# Fitting a minibinder to a CTLH domain-containing protein

The binder covers a largely helical surface of a CTLH domain-containing protein from the fungal family Mucoraceae, where nonpolar side chains lie among polar and charged ones.

Target sequence: MQSESQWALLDARKSLINAIEQGDIVLAFDLIKKHFPILAAQDLIPNGIPPPNNRLEVAELQDVLFQLKCQRFVEIIRTSSSTIEAIRYAQTHLKPINSRSKEQVKEVTALIAYADPRQSQSSHLLGQDRREQLAERVDRVLLGMSMLK

The binder has 91 residues and four helices, of which the second and third face the target.

Starting sequence: MKEEIEKLRKLIRIFRELKEEGITDEDEYYEVIIAILSALRYLAADNPRAAKIFAELIDILFFPDFDDEFFEEVEERFEELEDLLDEIEEQ

Folding the sequences together gives this model.
């Protein structure tokens, strides 16, 4: 029934927000692909091709997805799994698509120059409040998408 | 300051030696560039030219292929850095 579907979608939103707040961006993208296909469909190929420029909602969706990709880079750095792994990830997934995404990439990639990123000038990028701000933004985007229906 | 400059010159030399030896393992080159960036950030805090070279080297790491263009761009940045280091030592 409709209420069961609405309940399942509410649970999916809660799981997605929690994954982002915990830094589990891989799980966050899996949840987006499974439960929010309209949002997932806005994901651009990381070759920097700009989106069609006639839909402001589309640009915001693409920007939030790009911000999630930048957060995954930060989480790779945070776990100290490998600086090389972070570079490989960025080469595949962090192609800038506009001037905003270029600034986002520049901000997070500077972390690779520090043996201990927590001592960097960019250490605020490792903070829990950044995770929480991103989770809030994603939640607002999802709410806006449901209001459009 | 002198320690960072000598470290940078040594790391540039190491990178060039890897290229001359025909090393094909991309990680060897990336590790040297990361070490260069780590040392260069000291100069970048107080020197706008060093900060520019720092940002350009990070941009180069995002090329999709490890090819001749990558090596050409890195070498150009190394030449700019060596010119800067020479100027600092002559002051």
């Amino acid at each position: 029934m409709q209420s069961e579907s609405q309940w399942a979608l509410l649970d999916a939103r809660k799981s997605l927000i929690n994954a982002i707040e915990q830094g589990d961006i891989v799980l966050a993208f899996d949840l987006i692909k499974k439960h929010f296909p309209i949002l997932a469909a806005q994901d651009l190929i990381p070759n920097g091709i700009p989106p069609p420029n006639n839909r402001l909602e589309v640009a915001e969706l693409q920007d939030v997805l790009f911000q999630l990709k930048c957060q995954r880079f930060v989480e790779i750095i945070r776990t100290s799994s490998s600086t090389i792994e972070a570079i490989r990830y960025a080469q595949t997934h962090l192609k800038p698509i506009n001037s905003r995404s270029k600034e986002q990439v520049k901000e997070v990639t500077a972390l690779i120059a520090y043996a201990d990123p927590r001592q960097s000038q960019s250490s605020h990028l490792l903070g829990q409040d950044r995770r929480e701000q991103l989770a809030e933004r994603v939640d607002r985007v999802l709410l806006g998408m449901s209001m459009l229906k | 300051m002198k320690e960072e400059i000598e470290k940078l010159r040594k790391l540039i030399r190491i990178f060039r030696e890897l290229k001359e030896e025909g090393i094909t393992d991309e990680d060897e080159y990336y590790e040297v560039i990361i070490a260069i960036l780590s040392a260069l950030r000291y100069l970048a805090a107080d020197n706008p030219r060093a900060a520019k070279i720092f940002a350009e080297l990070i941009d180069i790491l995002f090329f999709p292929d490890f090819d001749d263009e990558f090596f050409e761009e890195v070498e150009e940045r190394f030449e700019e850095l060596e010119d800067l280091l020479d100027e600092i030592e002559e002051q």

All structures and changes in binding here are predicted, not measured. Each round mutates the baseline, the best design so far. Mutated residues always belong to the binder.

## Round 1

With serine in place of Glu31, proline in place of Leu61 and asparagine in place of Phe62, the modelled complex seems far more loosely bound. In the baseline, Glu31 rests against target Ile84, Leu61 makes a backbone hydrogen bond to target Gln91, and Phe62 covers target Ala90 and Thr109. The variant cannot be placed reliably. Proline may distort helix 3, and asparagine offers little nonpolar surface, but their effects cannot be separated.

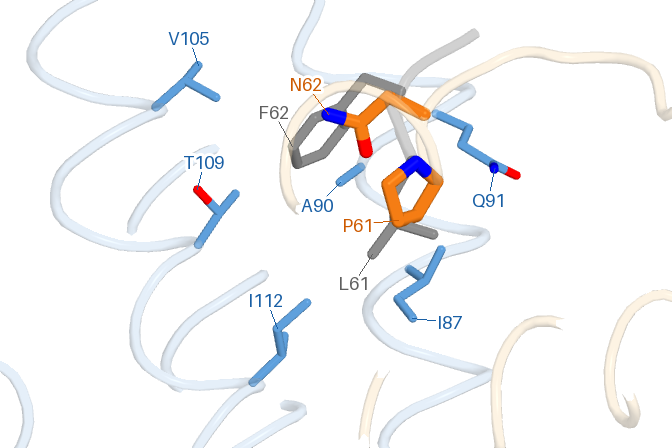
Asparagine in place of Phe62 and proline in place of Leu61 are overlaid on the baseline pose, with old side chains gray, new ones orange, and target residues, including Ala90, Gln91 and Thr109, blue. Only one of the repeated predictions is pictured each time, with dashes for its possible hydrogen bonds; the discussion ignores those that don't recur across predictions.

## Round 2

Introduced together, glutamine in place of Leu61 and tryptophan in place of Phe62 give a predicted affinity that is severely compromised. No trustworthy arrangement emerges to replace the contacts with target Ala90, Gln91 and Thr109. Tryptophan may be too bulky here, or glutamine too polar.

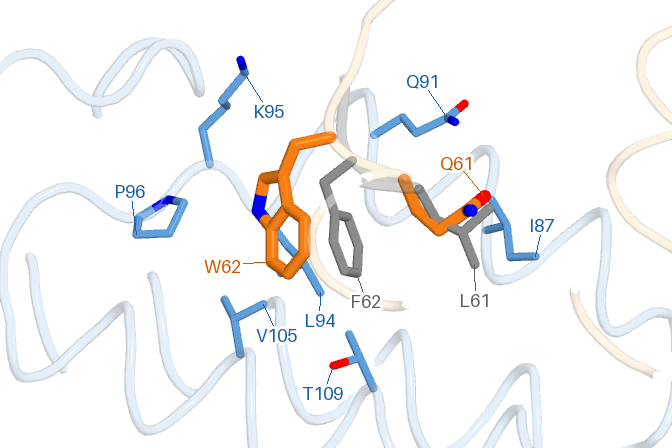
Tryptophan in place of Phe62 and glutamine in place of Leu61 are overlaid on the baseline pose near target Ile87, Gln91 and Thr109.

## Round 3

What isoleucine in place of Ser38 and asparagine in place of Phe63 do to predicted binding is weaken it greatly. Ser38, in helix 2, only grazes target Ala113, as the loop residue Phe63 does target Gln91. Such light contacts do not explain the loss, and the variant's position is uncertain.

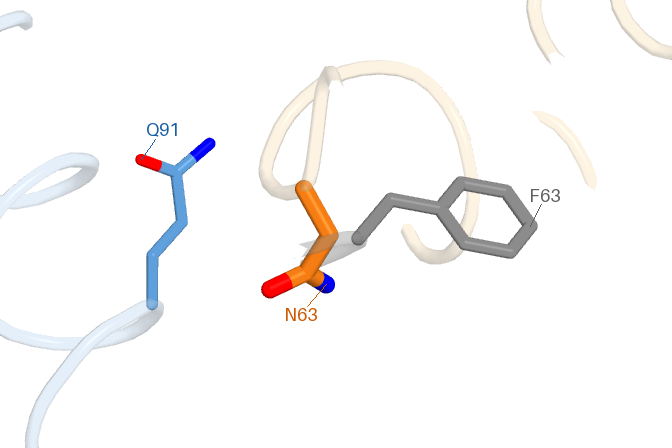
Asparagine in place of Phe63 is overlaid on the baseline pose beside target Gln91.

## Round 4

For isoleucine in place of Asp27 and aspartate in place of Ala55, the computed effect on binding is roughly null. Position 27 trades a salt bridge with target Arg88 for contact with target Ile84, while Asp55, in helix 3, gains a salt bridge with target Lys106. Binder Ser38 and Ile58 also gain contacts. Gains and losses may cancel, and the baseline stays.

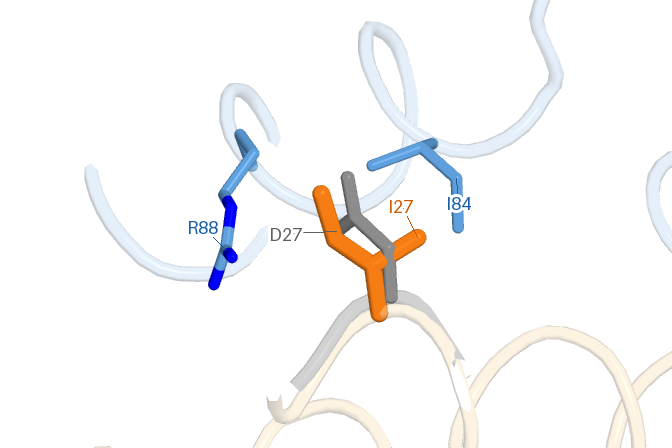
Isoleucine in place of Asp27 is shown with target Ile84 and Arg88.

## Round 5

The variant with glutamine in place of Arg41 and tyrosine in place of Ile58 is expected to bind far less tightly than the baseline. Before the change, Arg41 lies against target Tyr114, and Ile58 skims target Thr109 and Ala110. A tyrosine ring may not fit there, though without a dependable structure this is conjecture.

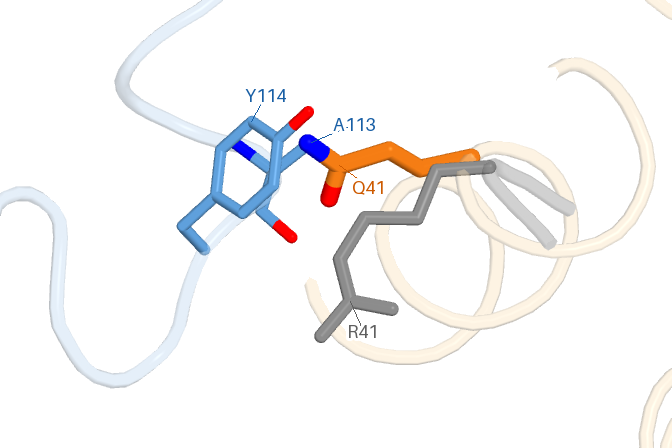
Glutamine in place of Arg41 is overlaid on the baseline pose near target Ala113 and Tyr114.

## Round 6

With leucine in place of Arg41 and glutamate in place of Ala55, the modelled complex seems more tightly bound. Leucine keeps the contact with target Tyr114, and Glu55 adds a salt bridge to target Lys106. As in round 4, binder Ser38 gains a hydrogen bond to the backbone of target Ala113, and binder Ile58 meets target Ile112. An acid at position 55 plausibly helps, this time without sacrificing Asp27. Both mutations enter the baseline.

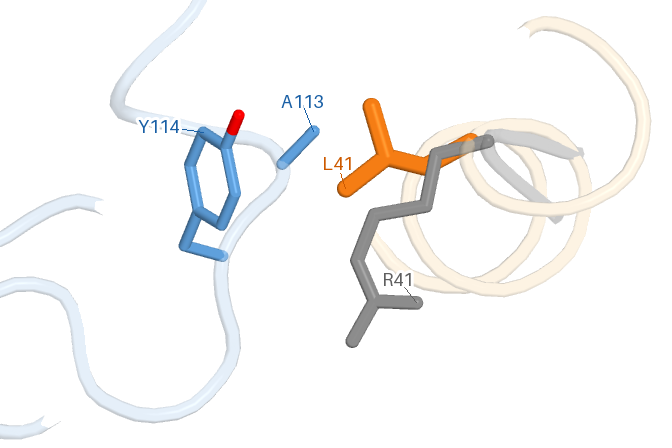
Leucine in place of Arg41 is shown with target Ala113 and Tyr114.

## Round 7

Introduced into helix 2, arginine in place of Ser38 and asparagine in place of Leu41 give an improved predicted affinity. Serine's hydrogen bond gives way to bonds from Arg38 to target Thr83 and the backbone of target Ile112, and the long side chain lies along target Ala113, Tyr114 and Ala115. Position 41 shifts from target Tyr114 to Ala113. Arginine's reach probably matters, although it is not tested alone. Both mutations are kept.

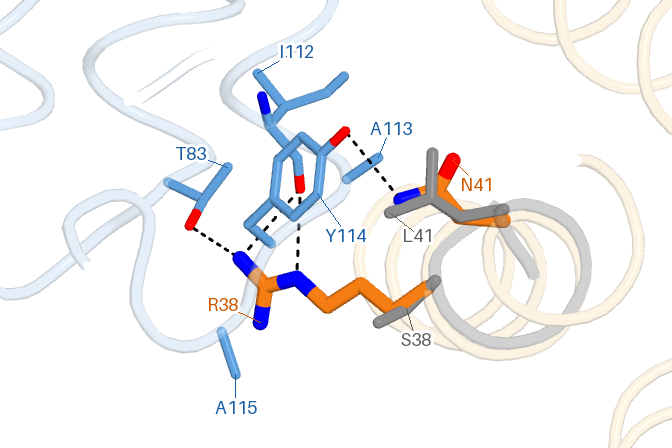
Arginine in place of Ser38 and asparagine in place of Leu41 are shown with target Thr83 and Ile112 through Ala115.

## Round 8

For asparagine in place of Asp27 and aspartate in place of Glu31, the computed effect on binding is unfavorable. Position 27 stays against target Ile84, but its salt bridge with target Arg88 becomes a hydrogen bond. Asp31, one carbon shorter than glutamate, scarcely reaches Ile84. This round alone cannot tell the two effects apart, and the baseline stands.

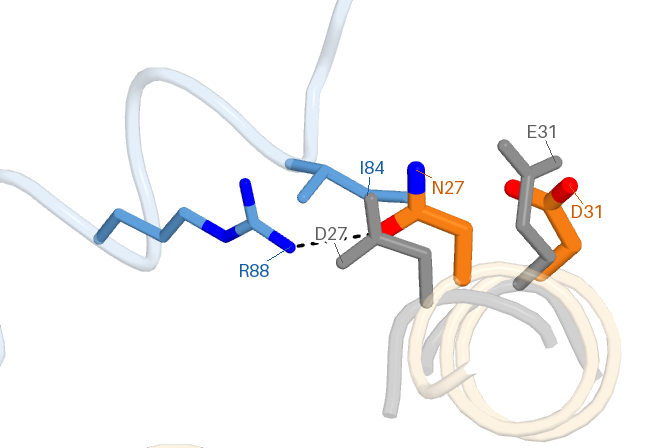
Asparagine in place of Asp27 and aspartate in place of Glu31 are shown with target Ile84 and Arg88.

## Round 9

The variant with valine in place of Ile23, asparagine in place of Asp27 and serine in place of Phe66 is expected to bind more tightly than the baseline. Asn27 again touches target Ile84 and hydrogen-bonds to target Arg88, while binder Tyr30 gains contact with target Ile87. Loop positions 23 and 66 have no lasting contact with the target before or after, so any contribution is presumably indirect. All three mutations carry forward, and Asp31 becomes the likelier cause of the loss in round 8.

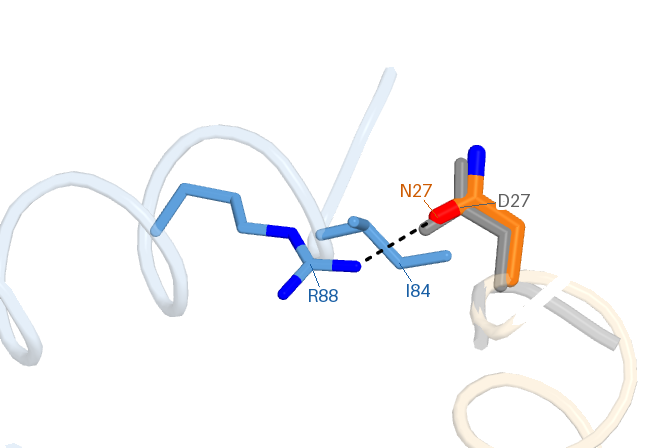
Asparagine in place of Asp27 is shown with target Ile84 and Arg88.

## Round 10

With isoleucine in place of Glu26, aspartate in place of Glu31 and serine in place of Asp67, the modelled complex seems more loosely bound. Position 26 loses its salt bridge with target Arg88. Asp31 again only brushes target Ile84, and binder Asn27 slips off that residue. Position 67 stays clear of the target, so the losses along helix 2 are the more probable explanation.

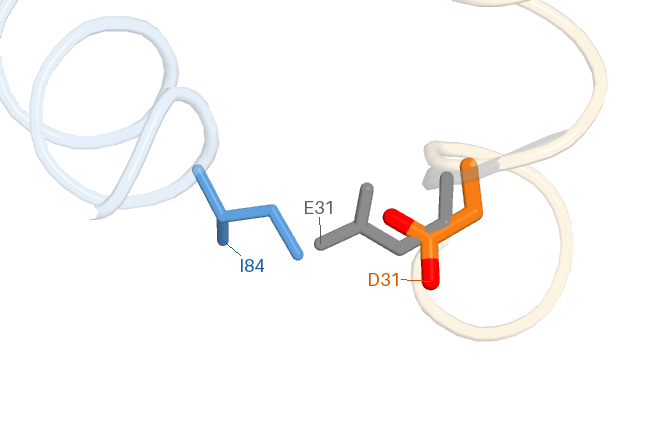
Aspartate in place of Glu31 is shown with target Ile84.

## Round 11

Introduced into the binder, glutamate in place of Asp65 and alanine in place of Glu89 give a predicted affinity that is essentially conserved. Neither position, one in a loop and one in helix 4, engages the target in either form. Neither mutation is kept.

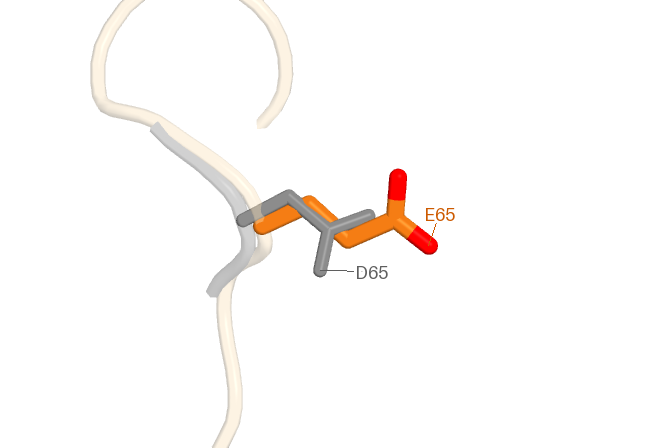
Glutamate in place of Asp65 is shown, with no target residue near enough to draw.

## Round 12

What serine in place of Asp67 and glycine in place of Glu90 do to predicted binding is leave it about as it is. Both helix 4 positions remain outside the interface, and the baseline is unchanged. This supports the inference that Ser67 matters little in round 10.

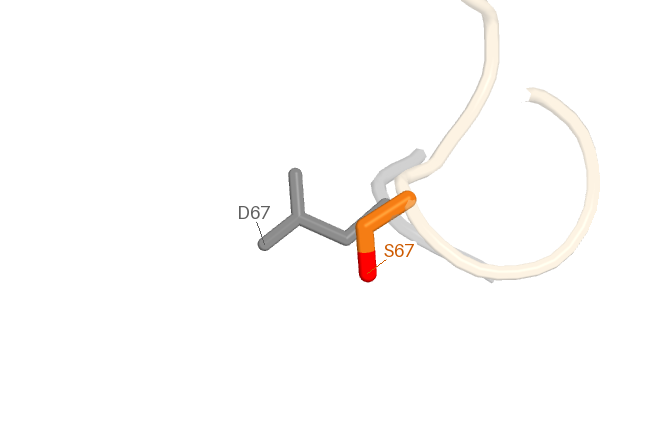
Serine in place of Asp67 is shown, too far from target residues for any to appear.

## Round 13

For tyrosine in place of Phe62 and leucine in place of Phe63, the computed effect on binding is strongly unfavorable. In the current baseline, Phe62 nestles among target Phe73, Ile87, Ala90, Thr109 and Ile112, while Phe63 covers target Leu94, Lys95, Pro96 and Val105. Tyr62 instead meets target Ala90, Pro96 and Val105, Leu63 disengages, and binder Tyr30 loses target Ile87. Burying a hydroxyl among nonpolar groups is costly, which may explain the ring's move.

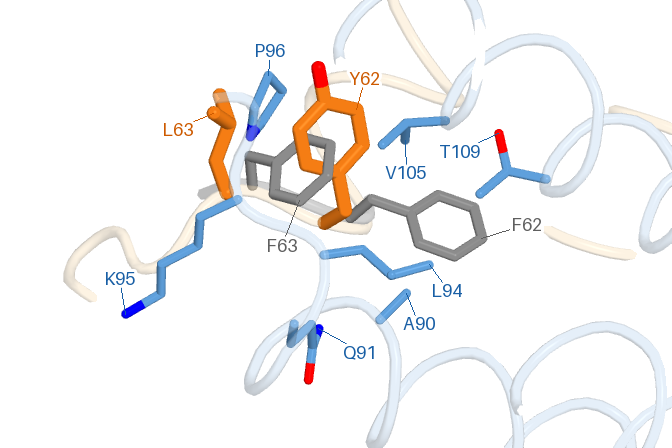
Tyrosine in place of Phe62 and leucine in place of Phe63 are shown with target residues including Ala90, Pro96 and Val105.

## Round 14

The variant with phenylalanine in place of Arg38 and asparagine in place of Leu61 is expected to bind far less tightly than the baseline. Its placement is unresolved, leaving only chemistry to reason from. A phenyl ring cannot reproduce arginine's hydrogen bonds to target Thr83 and Ile112, and asparagine probably suits target Ile87 less well than leucine, which rests against it.

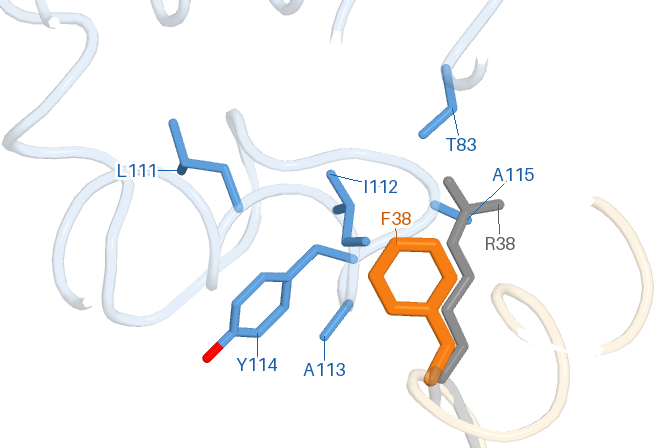
Phenylalanine in place of Arg38 is overlaid on the baseline pose near target Thr83, Ile112 and Tyr114.

## Round 15

With isoleucine in place of Leu61 and lysine in place of both Phe62 and Phe63, the modelled complex seems far more loosely bound. Ile61 preserves leucine's contacts. Lys62, however, reaches only target Val105 and Thr109, Lys63 just brushes target Gln91, and binder Tyr30 loses target Ile87. Flexible, charged chains appear to be poor substitutes for rings on this mostly nonpolar patch.

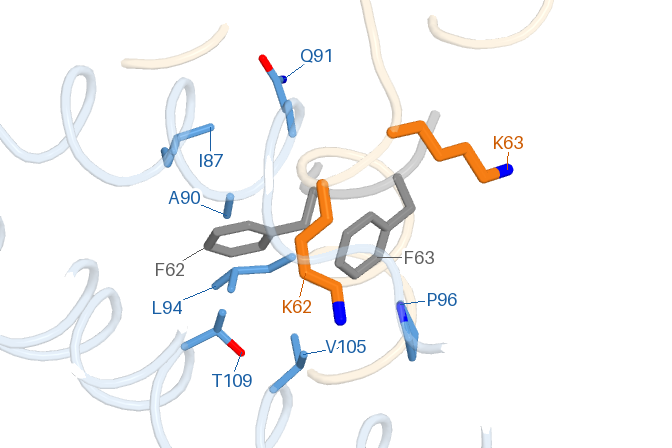
Lysines in place of Phe62 and Phe63 are shown with target residues including Gln91, Val105 and Thr109.

## Round 16

Introduced together, arginine in place of Glu3, glutamate in place of Ala45 and leucine in place of Glu73 give a predicted affinity that is little changed. Positions 3 and 73, in helices 1 and 4, remain off the interface. Glu45, in helix 2, makes only glancing contact with target Gln121, apparently too little to matter. The baseline is retained.

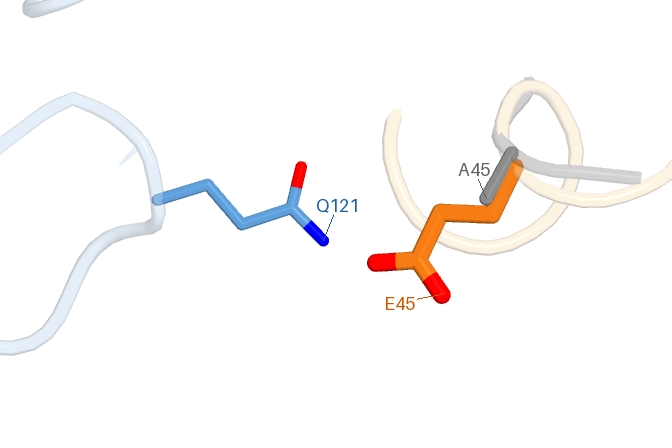
Glutamate in place of Ala45 is shown with target Gln121.

## Round 17

What phenylalanine in place of Leu37, aspartate in place of Glu55 and glutamine in place of Phe62 do to predicted binding is weaken it sharply. Phe37 still meets target Ile112, and Asp55 keeps the salt bridge to target Lys106, though with less packing. Gln62 retains only target Thr109. Binder Phe63 also loses target Leu94 and Val105, and binder Tyr30 loses target Ile87, suggesting that the Phe62 ring helps seat other residues.

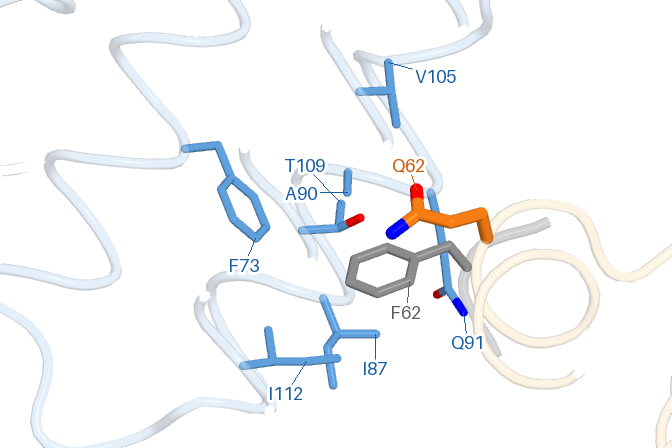
Glutamine in place of Phe62 is shown with target residues including Phe73, Ile87 and Thr109.

## Round 18

For arginine in place of Glu26, glutamate in place of Arg38 and isoleucine in place of Leu61, the computed effect on binding is highly unfavorable. Arg26 cannot form the salt bridge with target Arg88. Glu38 loses arginine's hydrogen bonds and touches only target Ala113, which binder Asn41 no longer reaches. Ile61 again preserves leucine's contacts, so the charge reversals are the likelier cause.

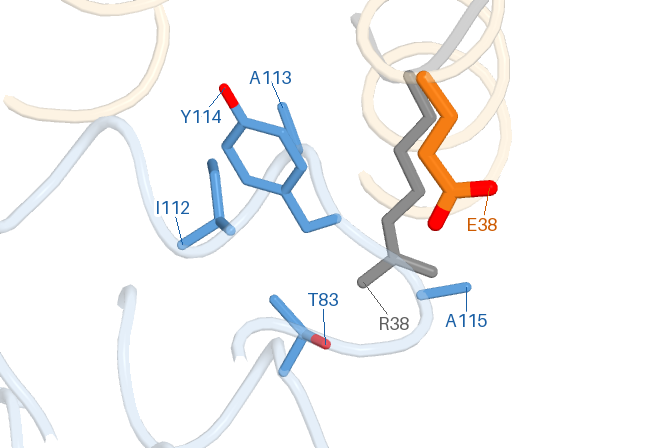
Glutamate in place of Arg38 is shown with target Thr83 and Ile112 through Ala115.

## What the target wants from a binder

The best design comes from round 9 and is predicted to bind far better than the start. It differs by Val23, Asn27, Arg38, Asn41, Glu55 and Ser66.

Final sequence: MKEEIEKLRKLIRIFRELKEEGVTDENEYYEVIIAILRALNYLAADNPRAAKIFEELIDILFFPDSDDEFFEEVEERFEELEDLLDEIEEQ

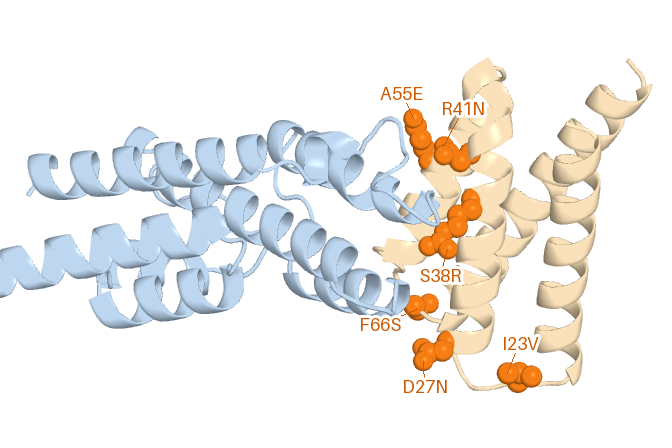
The whole final complex is shown with the target pale blue, the binder pale orange and side chains that differ from the start as orange spheres.

The predictions favor a nonpolar center, with binder Phe62 among target Phe73, Ile87 and Ile112, and binder Phe63 against target Leu94 through Pro96. The binder's Tyr30, Ile34, Leu37, Phe54, Ile58 and Leu61 extend this surface, and Tyr30 and Leu61 also hydrogen-bond to target Gln91.

Around that center, they favor polar side chains long enough to reach their partners: arginine at 38 for target Thr83 and the Ile112 backbone, and glutamates at 26, 31 and 55 for target Arg88, Ile84 and Lys106, respectively. Asparagine suits positions 27 and 41.

They disfavor replacing either central phenylalanine, even with another aromatic at 62, as well as shortening Glu31 or reversing the charges at 26 and 38. Most mutations away from the interface change little. Because every round combines mutations, each of these preferences remains an inference.